Minibinder mutants against a DUF2977 domain-containing protein

The target is a DUF2977 domain-containing protein from Lactobacillaceae.

Target sequence: MKIKVDSKGKIIGYVLIGDNPDYDTAVDINTLPEDFFDNFSPEYYLFVNGNVVTNPNYVTPVEPTPDSGPTAEQESLTAMAQQMADQQQHIASLEKALTALAQGGTKS

Starting binder, the first baseline: SSYERVASTRRELQRNQEVLAKVRREGKSPLSQAEIDMLERLLDELERRLNEAEAAGDGNNVNLIDADTVPKPMAKLMAKFLKIVKAQ

Predicted starting complex, target first:
Amino acid sequence: MKIKVDSKGKIIGYVLIGDNPDYDTAVDINTLPEDFFDNFSPEYYLFVNGNVVTNPNYVTPVEPTPDSGPTAEQESLTAMAQQMADQQQHIASLEKALTALAQGGTKS
Amino acid sequence: SSYERVASTRRELQRNQEVLAKVRREGKSPLSQAEIDMLERLLDELERRLNEAEAAGDGNNVNLIDADTVPKPMAKLMAKFLKIVKAQ
Repeated sequence: MKIKVDSKGKIIGYVLIGDNPDYDTAVDINTLPEDFFDNFSPEYYLFVNGNVVTNPNYVTPVEPTPDSGPTAEQESLTAMAQQMADQQQHIASLEKALTALAQGGTKS
Repeated sequence: SSYERVASTRRELQRNQEVLAKVRREGKSPLSQAEIDMLERLLDELERRLNEAEAAGDGNNVNLIDADTVPKPMAKLMAKFLKIVKAQ
């Protein structure tokens, strides 16, 4: 597993399978926080002395400044929360992702 | 070089396919049958994508599974499998 780390030690991205010169920092996948793949967002984790740790100064990039009403994003989050309560969401997400990859990876 | 990146990635895929076949034969893993079937389909699709990149001469940046291109559930499943591959 490889990661891309910025100049301040923030993890910007990762590659599980593949080879890319921008992702040049090796990490042992067994040393990752258990929630890494559930919670990953750019800057959510730091690479400190060869270890992946949570960024205590992380700020959620989606600003919840309520303008005047629900946005499409807020409606999508509500739908996701309802789907997460369904144990079948995990399987359906994998099947959907696999279908999208089979169709060329840039289409759903 | 792009040829070396493609060759390295192809070796990685082939090893993963071999380990998955072993896991299926032996039945001694933390993976469910549904997870094994999903991984097999995923590895086949990644091989197709690698072949397309090779044919197009686009082997310079071969990110088959990364944070931007796959949903988190798929990344999590692949990570679970890669831990098994590493233990071989």

All structures, and all verdicts on whether a mutation helps, harms or maintains binding, are computed rather than measured.

1. Problem: What do L13K and K83Y do to the starting binder? Solution: By the model, this mutant is far less likely to bind. Binder Tyr83 keeps the lysine's contact with target Ile29, hydrogen-bonds to its backbone and reaches target Asn30. Binder Leu13 only grazes target Ile17, and Lys13 has no lasting contact. A charge there may disturb the binder's own packing, though neither mutation is tested alone. Both are dropped.

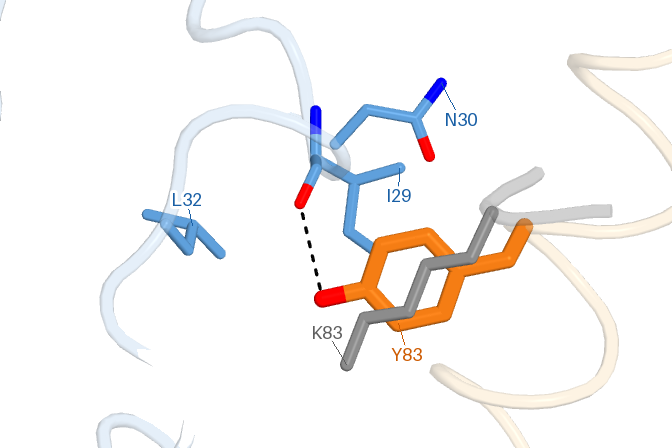
K83Y beside target Ile29, Asn30 and Leu32, with the old side chain gray, the new one orange and target residues blue. Dashes in these pictures mark polar contacts in a single prediction; only those that persist from model to model count as bonds in the text.

2. Problem: How do L46A and V62L compare with the baseline? Solution: The model rates binding more likely. Binder Leu62 keeps the valine's backbone hydrogen bond to target Asp19 and adds packing against it, while Ala46 gives up a faint contact with target Ile17. The pose shifts, bringing binder Thr9 onto target Gly18 and binder Ala79 onto target Ile29. Either mutation could be responsible, and the pair becomes the baseline.

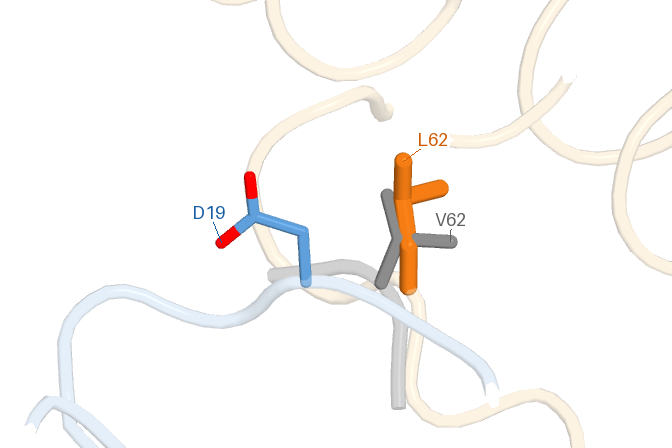
V62L beside target Asp19, with the old binder overlaid on the new pose.

3. Problem: What follows from I65V, in the binder's strand? Solution: The predicted chance of binding is about the same. Like isoleucine, valine rests against target Leu16 and Ile17 and hydrogen-bonds with their backbones. Both side chains are beta-branched and suit a strand, which may explain the tolerance. Binder Lys86 gains a salt bridge to target Asp28, but the baseline stands.

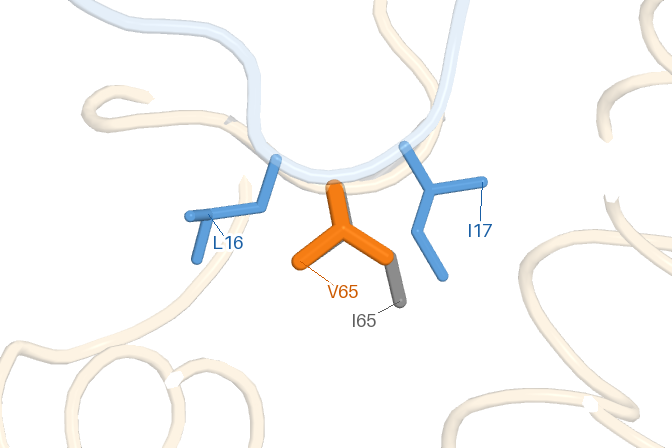
I65V beside target Leu16 and Ile17, with the old binder overlaid on the new pose.

4. Problem: How does the binder fare with E12L and K83L? Solution: It is about as likely to bind, by the model, and neither is kept. In the first helix, Leu12 loses the glutamate's glancing contacts with target Leu16, Ile17 and Gly18. In the third, Leu83 lies against target Ile29 as lysine does, despite a shifted pose. That contact plausibly needs hydrocarbon more than charge.

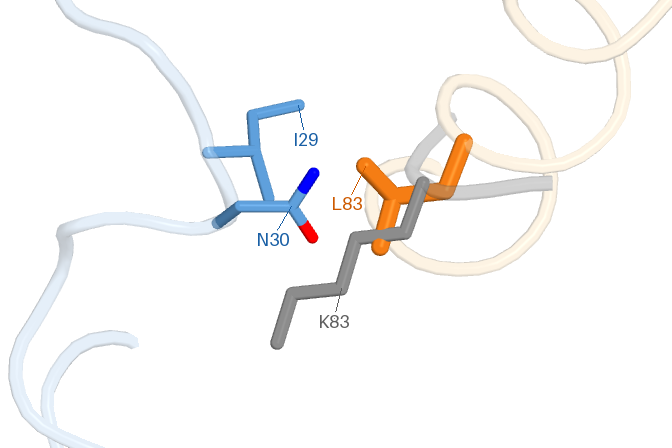
K83L beside target Ile29 and Asn30.

5. Problem: What is the effect of E12S, K72N and L82I? Solution: Modelled binding is essentially unchanged, so the baseline stays. Binder Ser12 makes no stable target contact, and Ile82 preserves packing with target Leu16 and Ile29. Binder Lys72 hydrogen-bonds to the backbones of target Asp38 and Phe40; asparagine keeps only the latter bond. It and binder Ala75 now touch target Phe37, perhaps compensating.

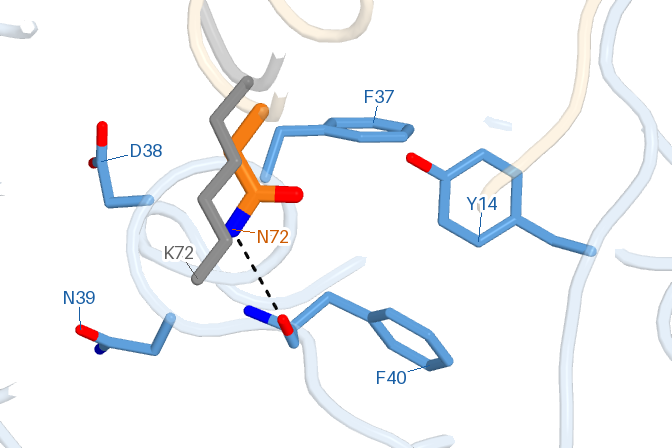
K72N among target Tyr14, Phe37, Asp38, Asn39 and Phe40.

6. Problem: What happens with R5G, D68L and A79T? Solution: Binding becomes far less likely in the model, and all three are discarded. Binder Arg5 lies across target Asp19 and Pro21 and forms a salt bridge with the aspartate, which glycine merely brushes. Binder Leu68 gains a backbone hydrogen bond to target Gln74, and binder Thr79 retains contact with target Ile29 and Phe37. Replacing arginine with helix-loosening glycine is a plausible cause, but is not isolated.

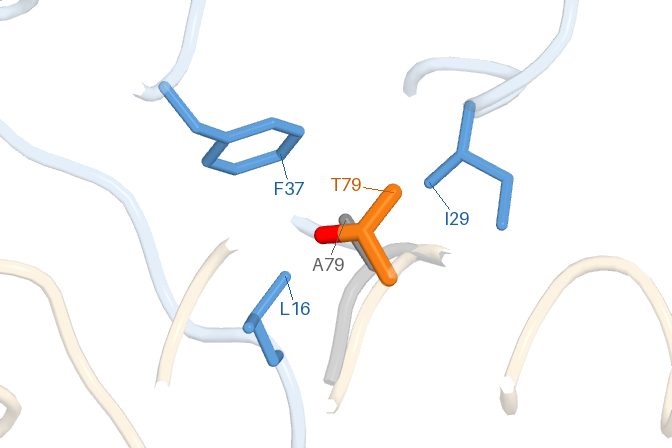
A79T beside target Leu16, Ile29 and Phe37.

7. Problem: Where do R48P, I65V and A67L leave the binder? Solution: It is less likely to bind, by the model, so the baseline holds. Binder Val65, tolerated alone, keeps its contacts. Binder Leu67 still meets target Tyr14 and Phe40 and adds Gly13, but loses alanine's backbone hydrogen bond to Tyr14. Binder position 48 has no regular target contact either way, although proline could distort the second helix. The lost bond, the proline or both may be responsible.

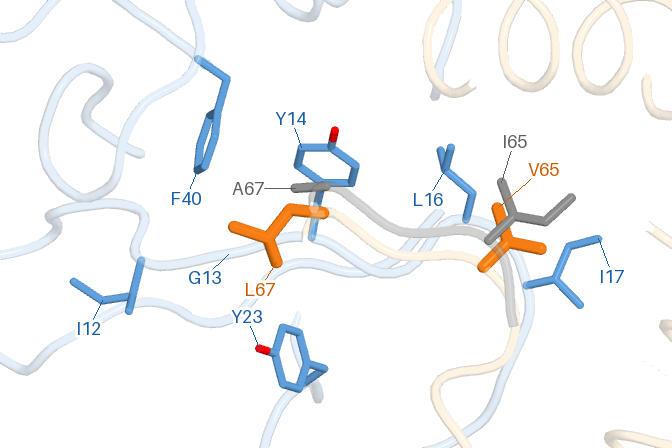
I65V and A67L near target Gly13, Tyr14, Leu16, Ile17 and Phe40.

8. Problem: What does D66S, in the binder's strand, change? Solution: The model finds this mutant more likely to bind, and it becomes the baseline. Aspartate and serine both sit against target Val15, so a small, neutral residue may suit that hydrophobic neighbor better than a charge. Binder Leu64 gains contact with target Gly18. Binder Lys86 also pairs with target Asp28, though that salt bridge appears in earlier mutants without benefit.

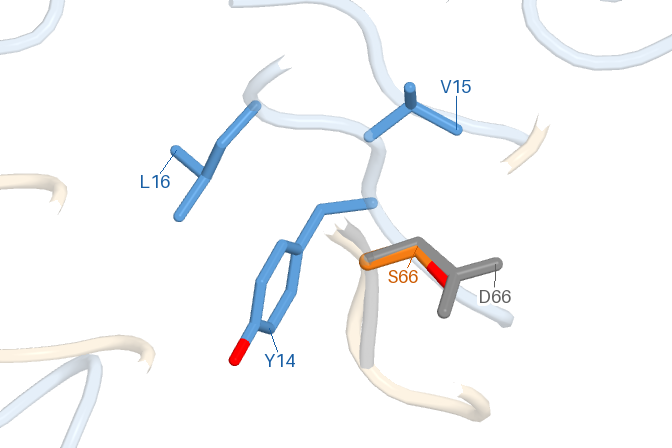
D66S beside target Tyr14, Val15 and Leu16.

9. Problem: How do T69E and K76L affect binding? Solution: They make it far less likely, according to the model, and are dropped. Binder Leu76 still touches target Phe37 and Asp38 but cannot form lysine's salt bridge to Asp38. In the binder's loop, Glu69 loses threonine's light touch on target Leu77. The bridge from binder Lys86 to target Asp28 also disappears. Both mutations make the binder more negative, which may suit this acidic surface poorly.

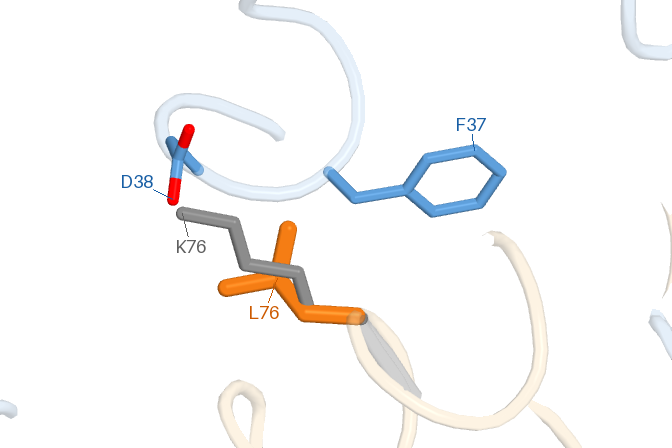
K76L beside target Phe37 and Asp38, with the old binder overlaid on the new pose.

10. Problem: What comes of E45L, N63L and K86Q? Solution: The computed likelihood of binding rises, giving a new baseline. Binder Leu45 makes no firm contact but removes a negative charge near target Glu73. Binder Leu63 gives up asparagine's hydrogen bond to target Asn20 while extending its packing from target Val15 and Asn20 to Tyr23. Binder Gln86 replaces the salt bridge to target Asp28 with a hydrogen bond. Less repulsion and broader hydrophobic contact may both contribute.

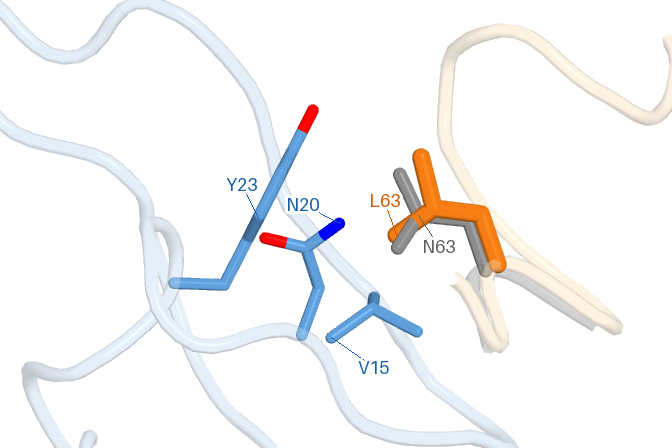
N63L beside target Val15, Asn20 and Tyr23, with the old binder overlaid on the new pose.

11. Problem: How does R41H, in the second helix, compare? Solution: This mutant is less likely to bind, by the model, so arginine stays. Binder Arg41 has no persistent target contact, whereas histidine meets target Met80, and binder Leu45 now reaches target Leu77. These added contacts do not explain the decline.

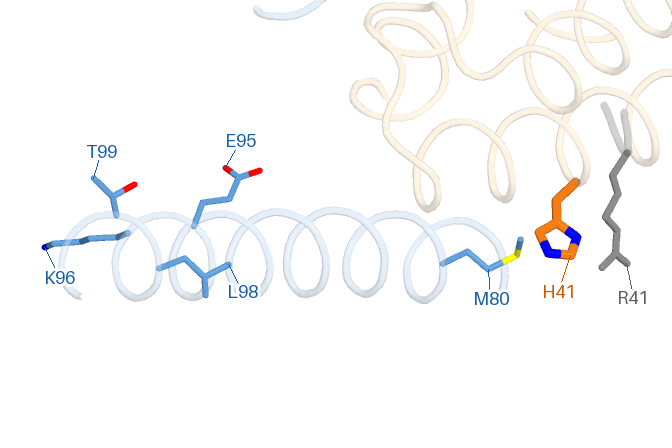
R41H with target Met80, Glu95, Lys96, Leu98 and Thr99.

12. Problem: What do R25K and N60D do? Solution: The model puts binding at about the same likelihood, and the baseline remains. Binder position 25 stays positive and makes no lasting target contact. In the binder's loop, Asp60 leans on target Pro21 just as the similarly shaped asparagine does. Binder Leu77 loses contact with target Met84, at no evident net cost.

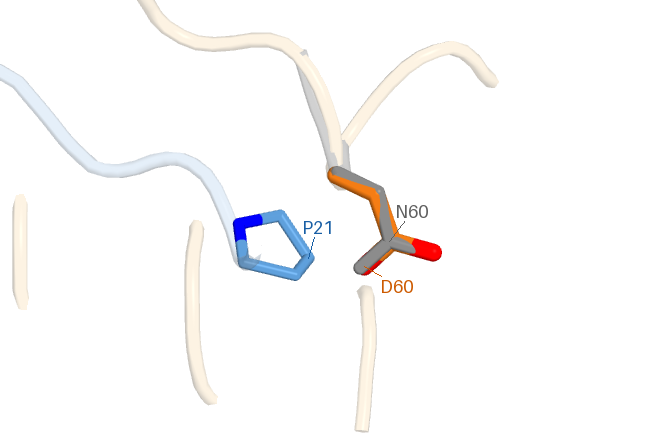
N60D beside target Pro21, with the old binder overlaid on the new pose.

13. Problem: What results from R41Y and L62S? Solution: Binding is predicted to be less likely, and neither is retained. Binder Tyr41 gains contacts with target Leu77 and Met80. Binder Ser62 keeps the backbone bond to target Asp19 but loses leucine's packing there and on Gly18, while binder Arg5 loses its packing against target Asp19 and Pro21. A looser hold on this loop may matter, as may removing binder Arg41, given the histidine result.

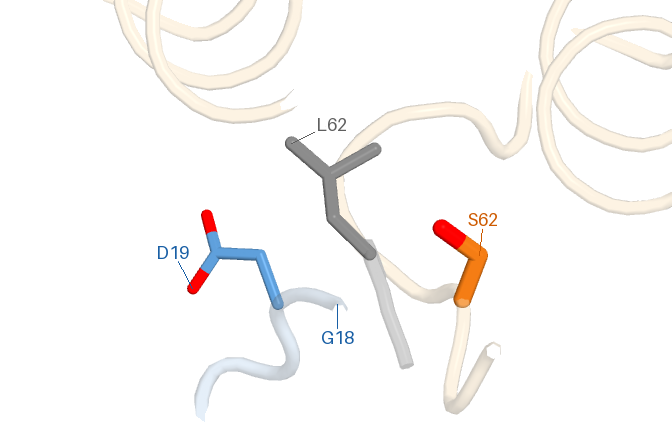
L62S beside target Gly18 and Asp19.

14. Problem: How does I65V behave on the present baseline? Solution: By the model, the mutant is again about as likely to bind. Backbone bonds and packing with target Leu16 and Ile17 persist, and binder Leu45 gains contact with target Leu77. Isoleucine stays, though its extra carbon appears dispensable.

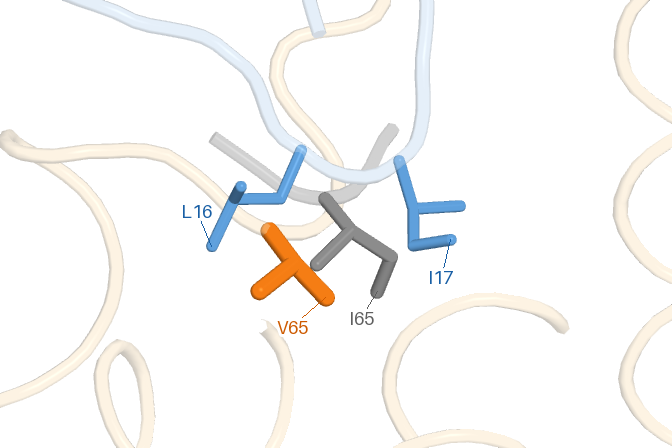
I65V beside target Leu16 and Ile17.

15. Problem: What is the outcome of T9S, A34Y and S66V? Solution: The model judges binding far less likely, and the baseline is kept. Unlike alanine, binder Tyr34 touches target Met84, Gln87 and Ile91 and hydrogen-bonds to the backbones of target Gln83 and Met84. Binder Val66 still meets target Val15, but binder Ser9 only skims target Gly18, where threonine packs. Binder Arg5, Met74 and Ala75 lose packing with target Asp19, Leu77 and Tyr14, respectively. These scattered losses may outweigh the tyrosine's gains.

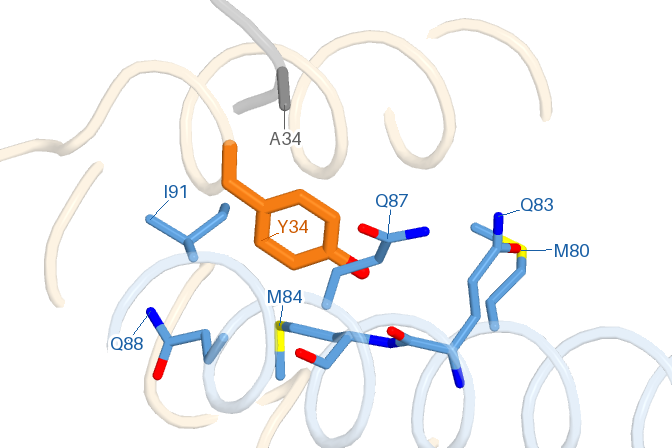
A34Y among target Met80, Gln83, Met84, Gln87, Gln88 and Ile91.

16. Problem: How do L62V, L63E and Q86E fare together? Solution: The mutant is less likely to bind, by the model, and is set aside. Binder Val62 loses leucine's contact with target Gly18, as do binder Thr9 and Leu64 their own. Binder Glu63 hydrogen-bonds to target Asn20 and Tyr23 but no longer packs against Val15 or Asn20. Binder Glu86 bonds to target Asn30 instead of Asp28, whose like charge lies close by. Thinner packing and repulsion may both play a part.

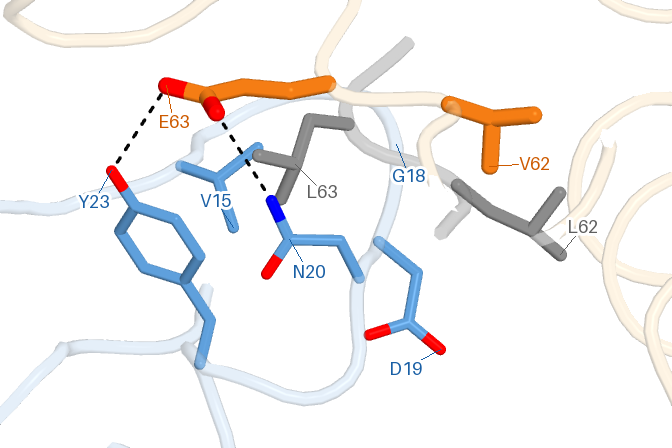
L63E and L62V near target Val15, Gly18, Asp19, Asn20 and Tyr23.

The best design is mutant 10, which carries E45L, L46A, V62L, N63L, D66S and K86Q. By the model, it is far more likely to bind than the start, and its interface is predicted with confidence.

Final sequence: SSYERVASTRRELQRNQEVLAKVRREGKSPLSQAEIDMLERLLDLAERRLNEAEAAGDGNNLLLISADTVPKPMAKLMAKFLKIVQAQ

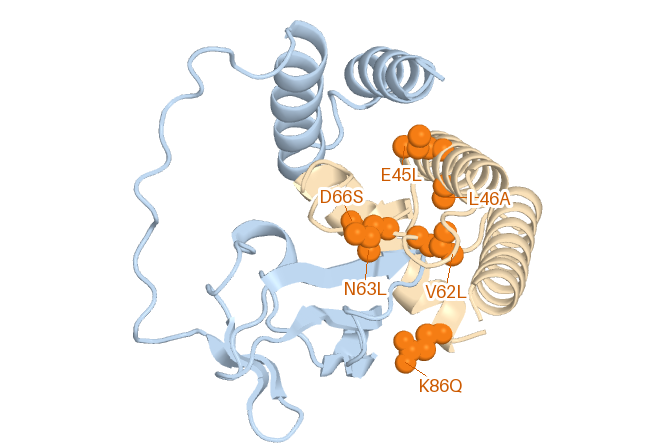
The final complex, with the target pale blue, the binder pale orange and side chains that differ from the start as orange spheres.

The predictions favor a binder whose positions 62, 64, 65 and 67 pair backbone to backbone with target Tyr14, Leu16, Ile17 and Asp19. Along this stretch, the better binders have leucine at 62 and 63, isoleucine or valine at 65, serine rather than aspartate at 66, and alanine at 67. Only the choices at 65 and 66 rest on single mutations.

Around that strand, the predictions favor binder Arg5 and Lys76 opposite target Asp19 and Asp38, binder Thr9 against target Gly18, and a hydrogen-bond donor at binder position 86 for target Asp28. Nonpolar binder residues Met78, Ala79 and Leu82 cover target Leu16, Ile17, Ile29 and Phe37. Binder Arg41 is preferred for reasons the contacts do not show.

Mutants with several changes suggest avoiding acidic residues near the target's carboxylates, glycine or proline within helices, and a charge at binder position 13. Extra contacts from a bulky aromatic residue are not enough to improve predicted binding in any mutant here.